The starting design was a 118-residue nanobody (VHH) that sat across the helical, strand and loop surfaces of its target, a DUF6894 domain-containing protein from Bradyrhizobium. Every structure and outcome described here reflects a computed view of the interface, and none was measured in a laboratory.

Target sequence: MGRYFFDVIADGELTTDEEGMILPDMASVRREVSLSLADLARDTVRREGCPRLAISVRNEDGPICEAVFQWGLETKH

Starting design: EVQLVESGGGLVQPGGSLRLSCAASDYAFSFYRMGWYRQAPGKGREFVAAIFLRTGTNYADSVKGRFTISRDNSKNTVYLQMNSLRAEDTAVYYCAAAKYSSPTPDYWGQGTQVTVSS

A model of the two together, with the target as the first chain:
Amino acid sequence: MGRYFFDVIADGELTTDEEGMILPDMASVRREVSLSLADLARDTVRREGCPRLAISVRNEDGPICEAVFQWGLETKH
Amino acid sequence: EVQLVESGGGLVQPGGSLRLSCAASDYAFSFYRMGWYRQAPGKGREFVAAIFLRTGTNYADSVKGRFTISRDNSKNTVYLQMNSLRAEDTAVYYCAAAKYSSPTPDYWGQGTQVTVSS
């Protein structure tokens, strides 16, 4: 069991998670960050215009991992 | 501008259950911390529950173990499952949305009445 903080980076803006979540293990952390990023990405493409999203996960001791979503469209000949 | 529309309120007996829903009109739903607040007559608005991301839940002590907040980000909807209802839970329940960095809600619904009486 540990407390993990999920900071969101979108449009170059960092939004810090002040409260955090209690999660039992790193498998749960990886599942939460991955699925949450997928939800944010879906909403971003609906809104048009956030080409890079990240969720940075930390605990009391510091950074743990970061999940990143990048997308772009390129018109080809 | 986010518009929030609550539903599911009503009259219920003590010990009963009710499920509130809140539909949001903004495509950025997953970026908001969603919450429920309530206001009994003659009292201030009281925090009930909040959820951020998919599973980051927080509850007022008075409802822990009885109420469950959840969300479906693909449907832009947040829910409040209320079990073991008591007369003291009688209030207008408001859905609220806050930008992730905001300590207080930025947007409010119109409210839905929950009445618990025998």

Residues are numbered sequentially along each chain, not by an antibody scheme. The binder's CDR1 lay along the target's helix, with S30 hydrogen-bonded to target D43 and F31 against target L40, D43 and L53. In CDR2, F52 covered target D17, G20 and M21, and the binder's own L53 nestled among target F6, M21 and S36. Binder R54 and T55 both engaged target E32. From CDR3, Y100 reached target V8, T15 and D17 and bonded to the backbone of F6. Binder N58 and framework N73 added hydrogen bonds to target E19 and D39, respectively. Each mutant was made from the running best, initially this design, and compared with it.

The takeaway for binder mutation L53A was that predicted binding deteriorated sharply. Leucine had bridged target F6 and M21 on the strands and S36 on the helix, whereas the mutant could not be placed reliably. A lone methyl group probably left that space unfilled.

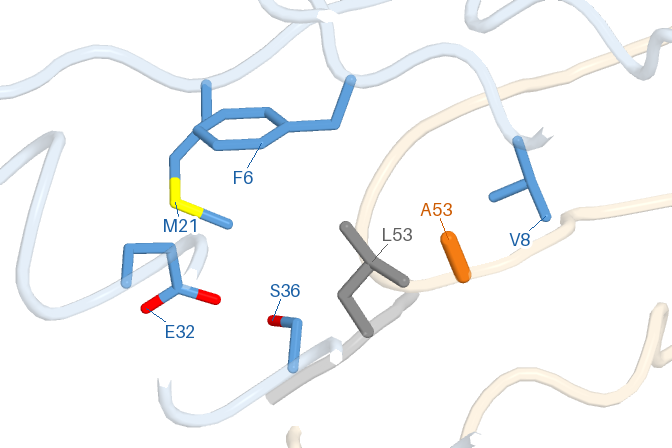
Binder L53A beside target F6, M21 and S36, with the old side chain gray, the new one orange and target residues blue. Here and below, any dashes link polar atoms that lie close in one sampled model; the discussion ignores those that don't recur across predictions.

Taken together, F52H and S101A were a predicted gain for binding, and the mutant became the running best. Histidine gave up target M21 but hydrogen-bonded to D17 and touched E19, suggesting that a polar ring suited this acidic loop. Position 101 in CDR3 remained peripheral. Binder R33 also reached target E19 and binder R54 gained a salt bridge to target D39, while a few other contacts lapsed. Neither mutation could be credited alone.

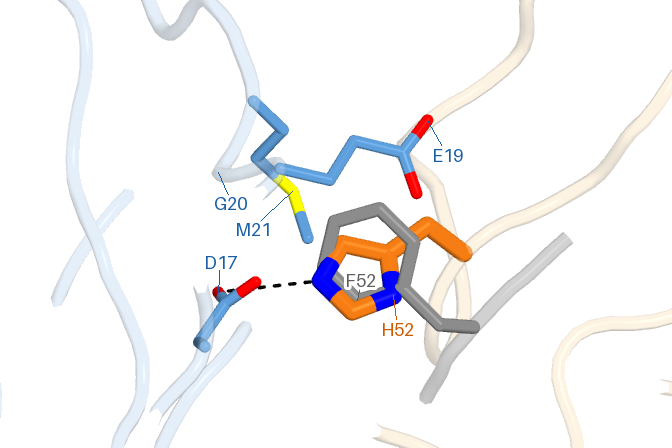
Binder F52H with target D17, E19, G20 and M21.

Swapped into the running best, A28P did not appreciably alter predicted binding and was not kept. Alanine had rested against target R47, while proline only grazed R47 and D43, although the backbone of binder F29 regained a hydrogen bond to target D43. This edge of CDR1 appeared to tolerate a more rigid residue.

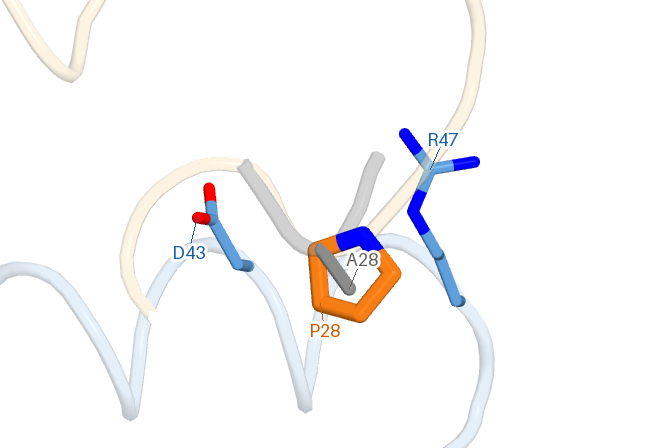
Binder A28P near target D43 and R47.

Set against the running best, S30Q underperformed it by a wide margin in the prediction. Serine had fitted against target D39 and L40 while hydrogen-bonding to R42 and D43; glutamine yielded no dependable arrangement. Though also polar, it was probably too long for a position so close to the helix.

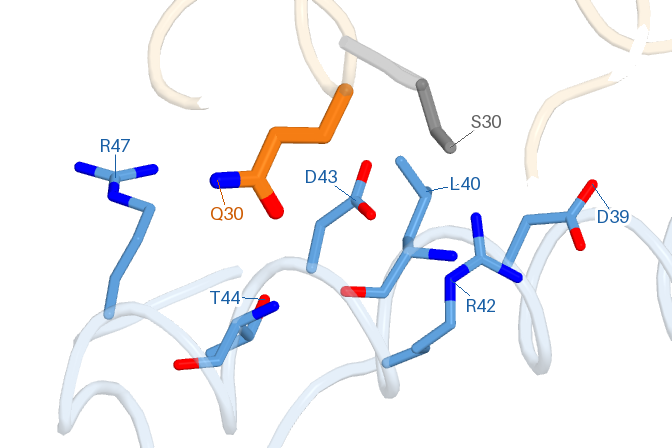
Binder S30Q laid onto the earlier pose, with target D39, L40, R42 and D43.

As for L53G, the binder was predicted to bind far worse. Leucine's packing against target F6 and M21 gave way to an uncertain placement. As with alanine, lost nonpolar bulk was the likely cause, and glycine may also have loosened CDR2.

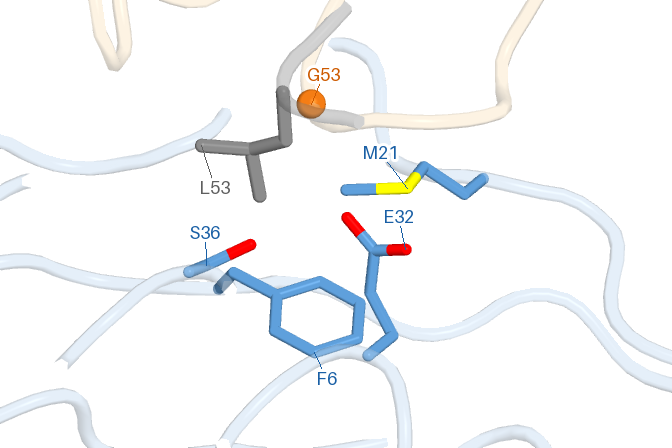
Binder L53G with target F6, M21, E32 and S36.

H52Y in the binder left predicted binding essentially as it was, and histidine stayed. Tyrosine exchanged the hydrogen bond to target D17 for one to the backbone of target F6. Meanwhile, binder Y100 lost its own bond to F6 and its contact with D17, and binder F31 gained nonpolar contacts. The gains and losses seemed to cancel.

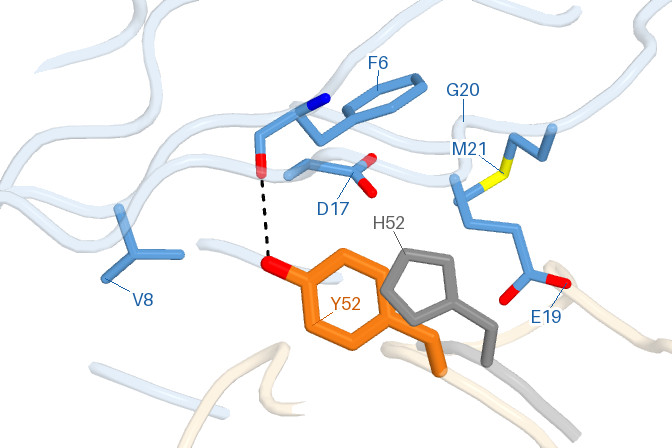
Binder H52Y with target F6, D17, E19 and G20.

For T55S, the upshot was that predicted binding improved, and the mutation was carried forward. Serine kept both of threonine's hydrogen bonds to target E32, so its own contacts did not explain the gain. Removing the methyl group may have let the binder settle differently: its L53 regained target S36, which R54 released, and its F29 backbone again bonded to target D43.

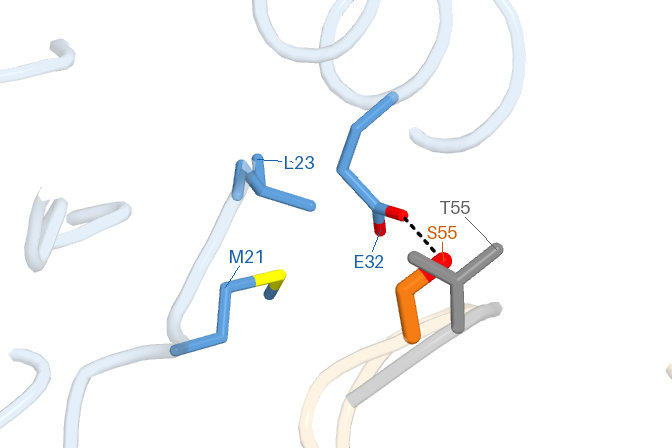
Binder T55S beside target M21, L23 and E32.

F31V amounted to a large loss for predicted binding. The phenylalanine in CDR1 had spanned target L40 and L53, but valine reached only L40. Neighbouring binder residues also loosened, F29 losing its bond to target D43 and S30 its contact with target L40. Hydrophobicity apparently did not suffice without the ring's reach.

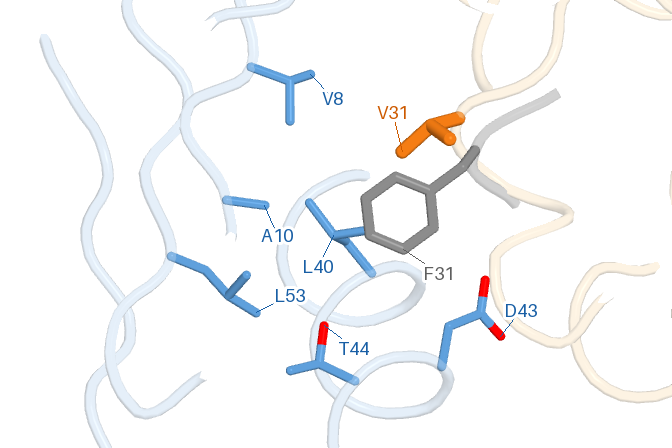
Binder F31V with target V8, L40, D43 and L53.

Introduced into the running best, R33E severely impaired modelled binding. The arginine in CDR1 had formed a salt bridge with target E19, and the mutant found no well-defined position. Reversing the charge presumably turned attraction to the acidic loop into repulsion.

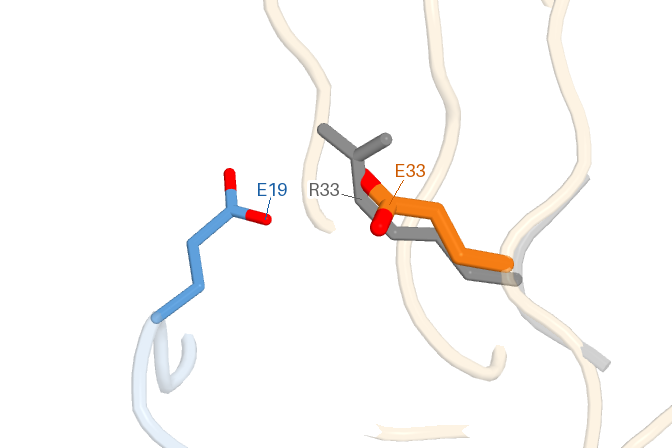
Binder R33E and target E19.

The S55G mutant fell far short of the running best in predicted binding. Serine had held target E32 through both backbone and side chain, whereas glycine gave no trustworthy complex. Since serine and threonine both supported the interface, their shared hydroxyl probably mattered, although added flexibility could also have contributed.

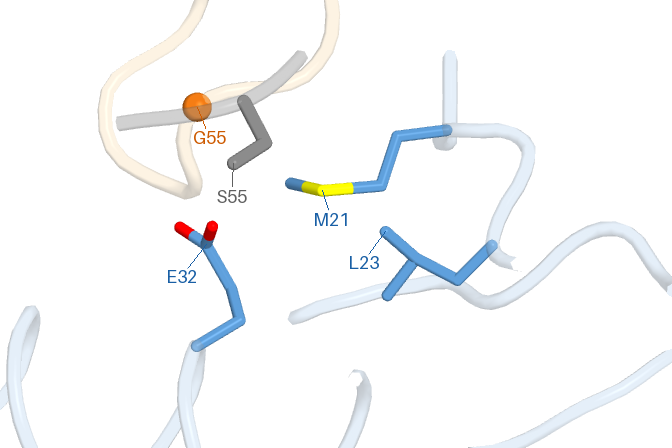
Binder S55G laid onto the earlier pose, with target M21, L23 and E32.

With F29R, the binder ended up with much weaker predicted binding. Phenylalanine had engaged target D43 only through its backbone, so the contacts did not explain why the mutant lacked a clear placement. The ring may have supported the shape of CDR1 from within.

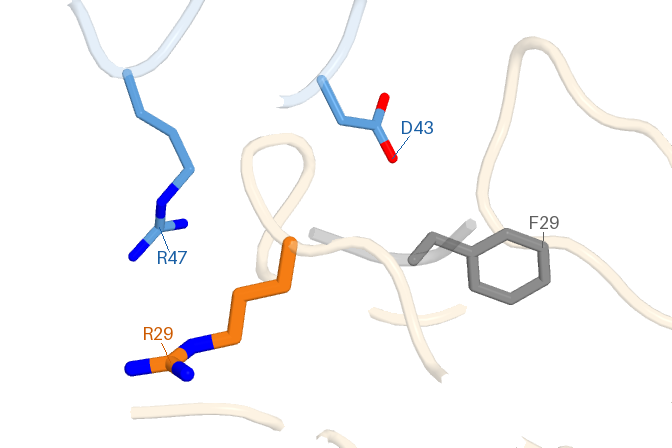
Binder F29R superimposed on the earlier pose, near target D43 and R47.

A28L, R33K and Y100S in the binder greatly weakened predicted binding. Leucine packed against target R47, which alanine had only brushed, and lysine preserved the salt bridge to target E19. Serine made a backbone bond to target E18 but surrendered tyrosine's contacts with F6, V8, T15 and D17. Loss of the tyrosine was the most plausible cause, though it was not tested alone.

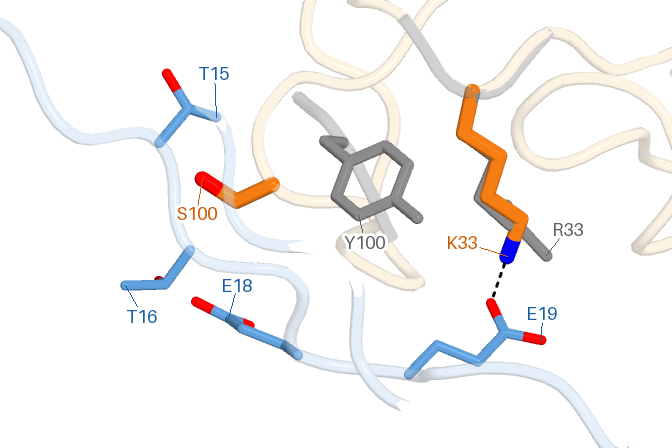
Binder Y100S and R33K with target T15, T16, E18 and E19, the old binder laid onto the new pose.

The result for H52Y with R54E was that predicted binding deteriorated steeply, leaving no credible pose. Histidine had bonded to target D17, while arginine had lain along target L35 and paired with D39. Because H52Y alone had been neutral in an earlier background, suspicion fell on the glutamate, which would put a negative charge near target E32 and D39.

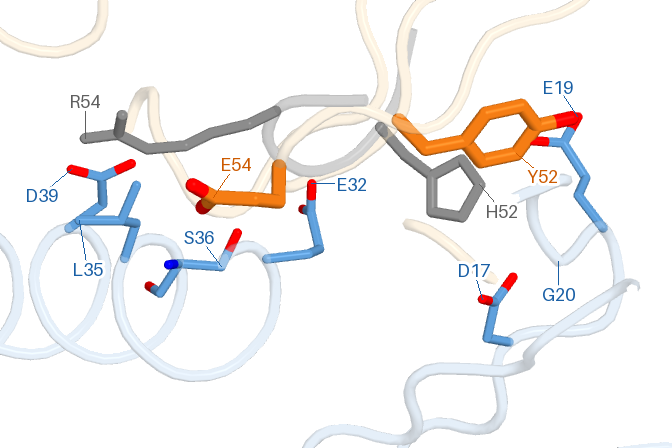
Binder R54E and H52Y laid onto the earlier pose, with target D17, E32, L35 and D39.

Viewed as a set, H52F, S55T and G56L were a heavy loss for predicted binding. The binder's hydrogen bonds to target D17 and E32 gave way to an unresolved interface. Two mutations restored starting residues that had allowed docking, which pointed tentatively to G56L. Glycine had just skimmed target M21, and leucine may have crowded that spot or strained the CDR2 turn.

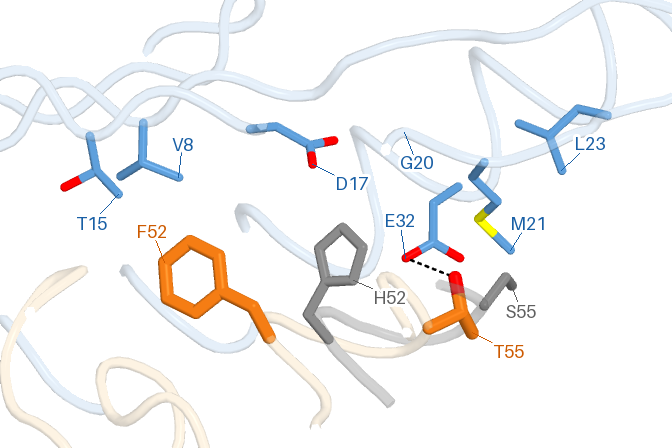
Binder H52F and S55T with target D17, G20, M21 and E32.

Placed in the running best, F31Y and L53R drastically impaired expected binding. Binder F31 had rested on target L40 and L53, and binder L53 on target F6, M21 and S36; the mutant could not be docked with confidence. Adding a hydroxyl and a charge to these largely nonpolar patches was probably costly, though the two effects were not separated.

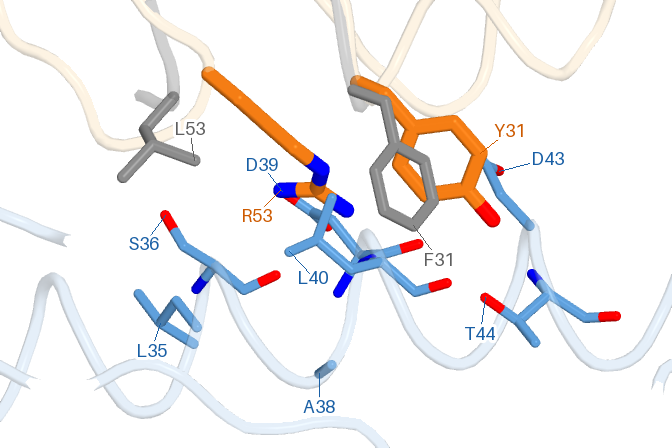
Binder F31Y and L53R laid onto the earlier pose, with target S36, D39, L40 and D43.

The mutant carrying R33N, S55T and Y100R was predicted to trail far behind the running best, and its placement was uncertain. Threonine had previously bonded to target E32 just as serine did. The likelier causes were removal of the charge that paired with target E19 and replacement of the ring that covered target V8, T15 and D17.

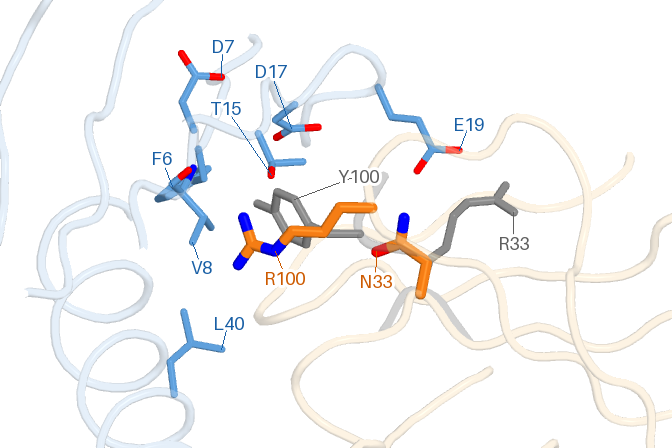
Binder Y100R and R33N superimposed on the earlier pose, with target F6, V8, T15, D17 and E19.

In the case of L53N, the binder was expected to bind far worse. No reliable pose replaced leucine's contacts with target F6, M21 and S36. Asparagine is close to leucine in size but polar, so, alongside alanine and glycine, it suggested that this site needed both bulk and hydrophobicity.

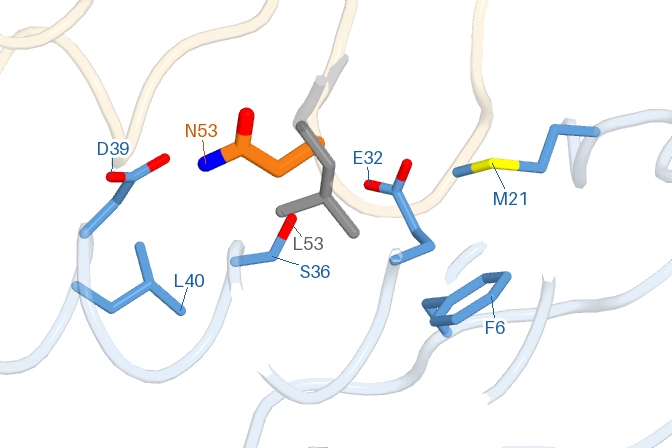
Binder L53N laid onto the earlier pose, with target F6, M21 and S36.

Y27L, A28P and A98G in the binder strengthened predicted binding, and all three were retained. Proline now packed against target R47, which alanine had only grazed, and binder F31 gained target V8. Leucine remained as marginal as tyrosine had been, and position 98 in CDR3 made no consistent target contact before or after. Since A28P alone had been neutral earlier, the gain may have reflected a joint adjustment of the loops.

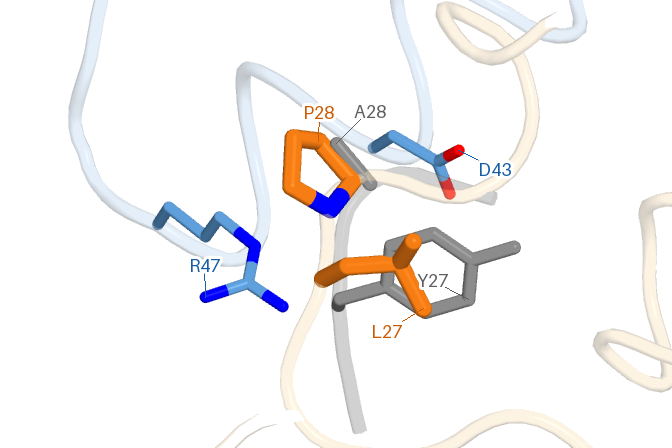
Binder A28P and Y27L near target D43 and R47.

This mutant was the best design overall, carrying Y27L, A28P, F52H, T55S, A98G and S101A. Its interface was modelled with confidence, and its predicted binding was far better than that of the starting design.

Final design: EVQLVESGGGLVQPGGSLRLSCAASDLPFSFYRMGWYRQAPGKGREFVAAIHLRSGTNYADSVKGRFTISRDNSKNTVYLQMNSLRAEDTAVYYCAAGKYASPTPDYWGQGTQVTVSS

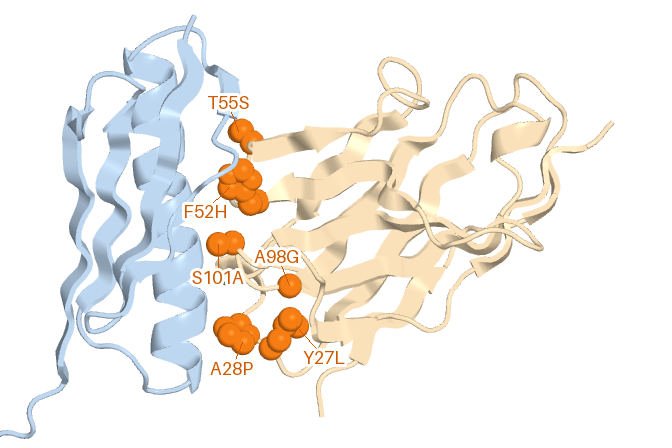
The final complex, with the target pale blue, the binder pale orange and side chains that differ from the start as orange spheres.

Overall, the predictions favored a binder that covered the target's nonpolar patches and met the surrounding acidic residues with hydrogen bonds or positive charge. The apparent anchors were binder F31, a large ring against target V8, L40 and L53; binder L53, a bulky aliphatic group against target F6, M21 and S36; and binder Y100, an aromatic residue that lay over the strands and bonded to the backbone of target F6.

Around these, the predictions preferred small hydroxyl side chains at binder positions 30 and 55, facing target D43 and E32, and positive residues at 33 and 54, facing target E19 and D39. Binder position 52 accepted either histidine or tyrosine as a hydrogen-bonding ring, and F29 was best left in place. The changes to avoid, as modelled, were shrinking the anchors or making them more polar, lengthening residue 30, removing the hydroxyl at 55, setting acidic side chains opposite the target's own and, less certainly, adding bulk at 56. The predicted gains came from changes around the anchors that left the anchors themselves intact.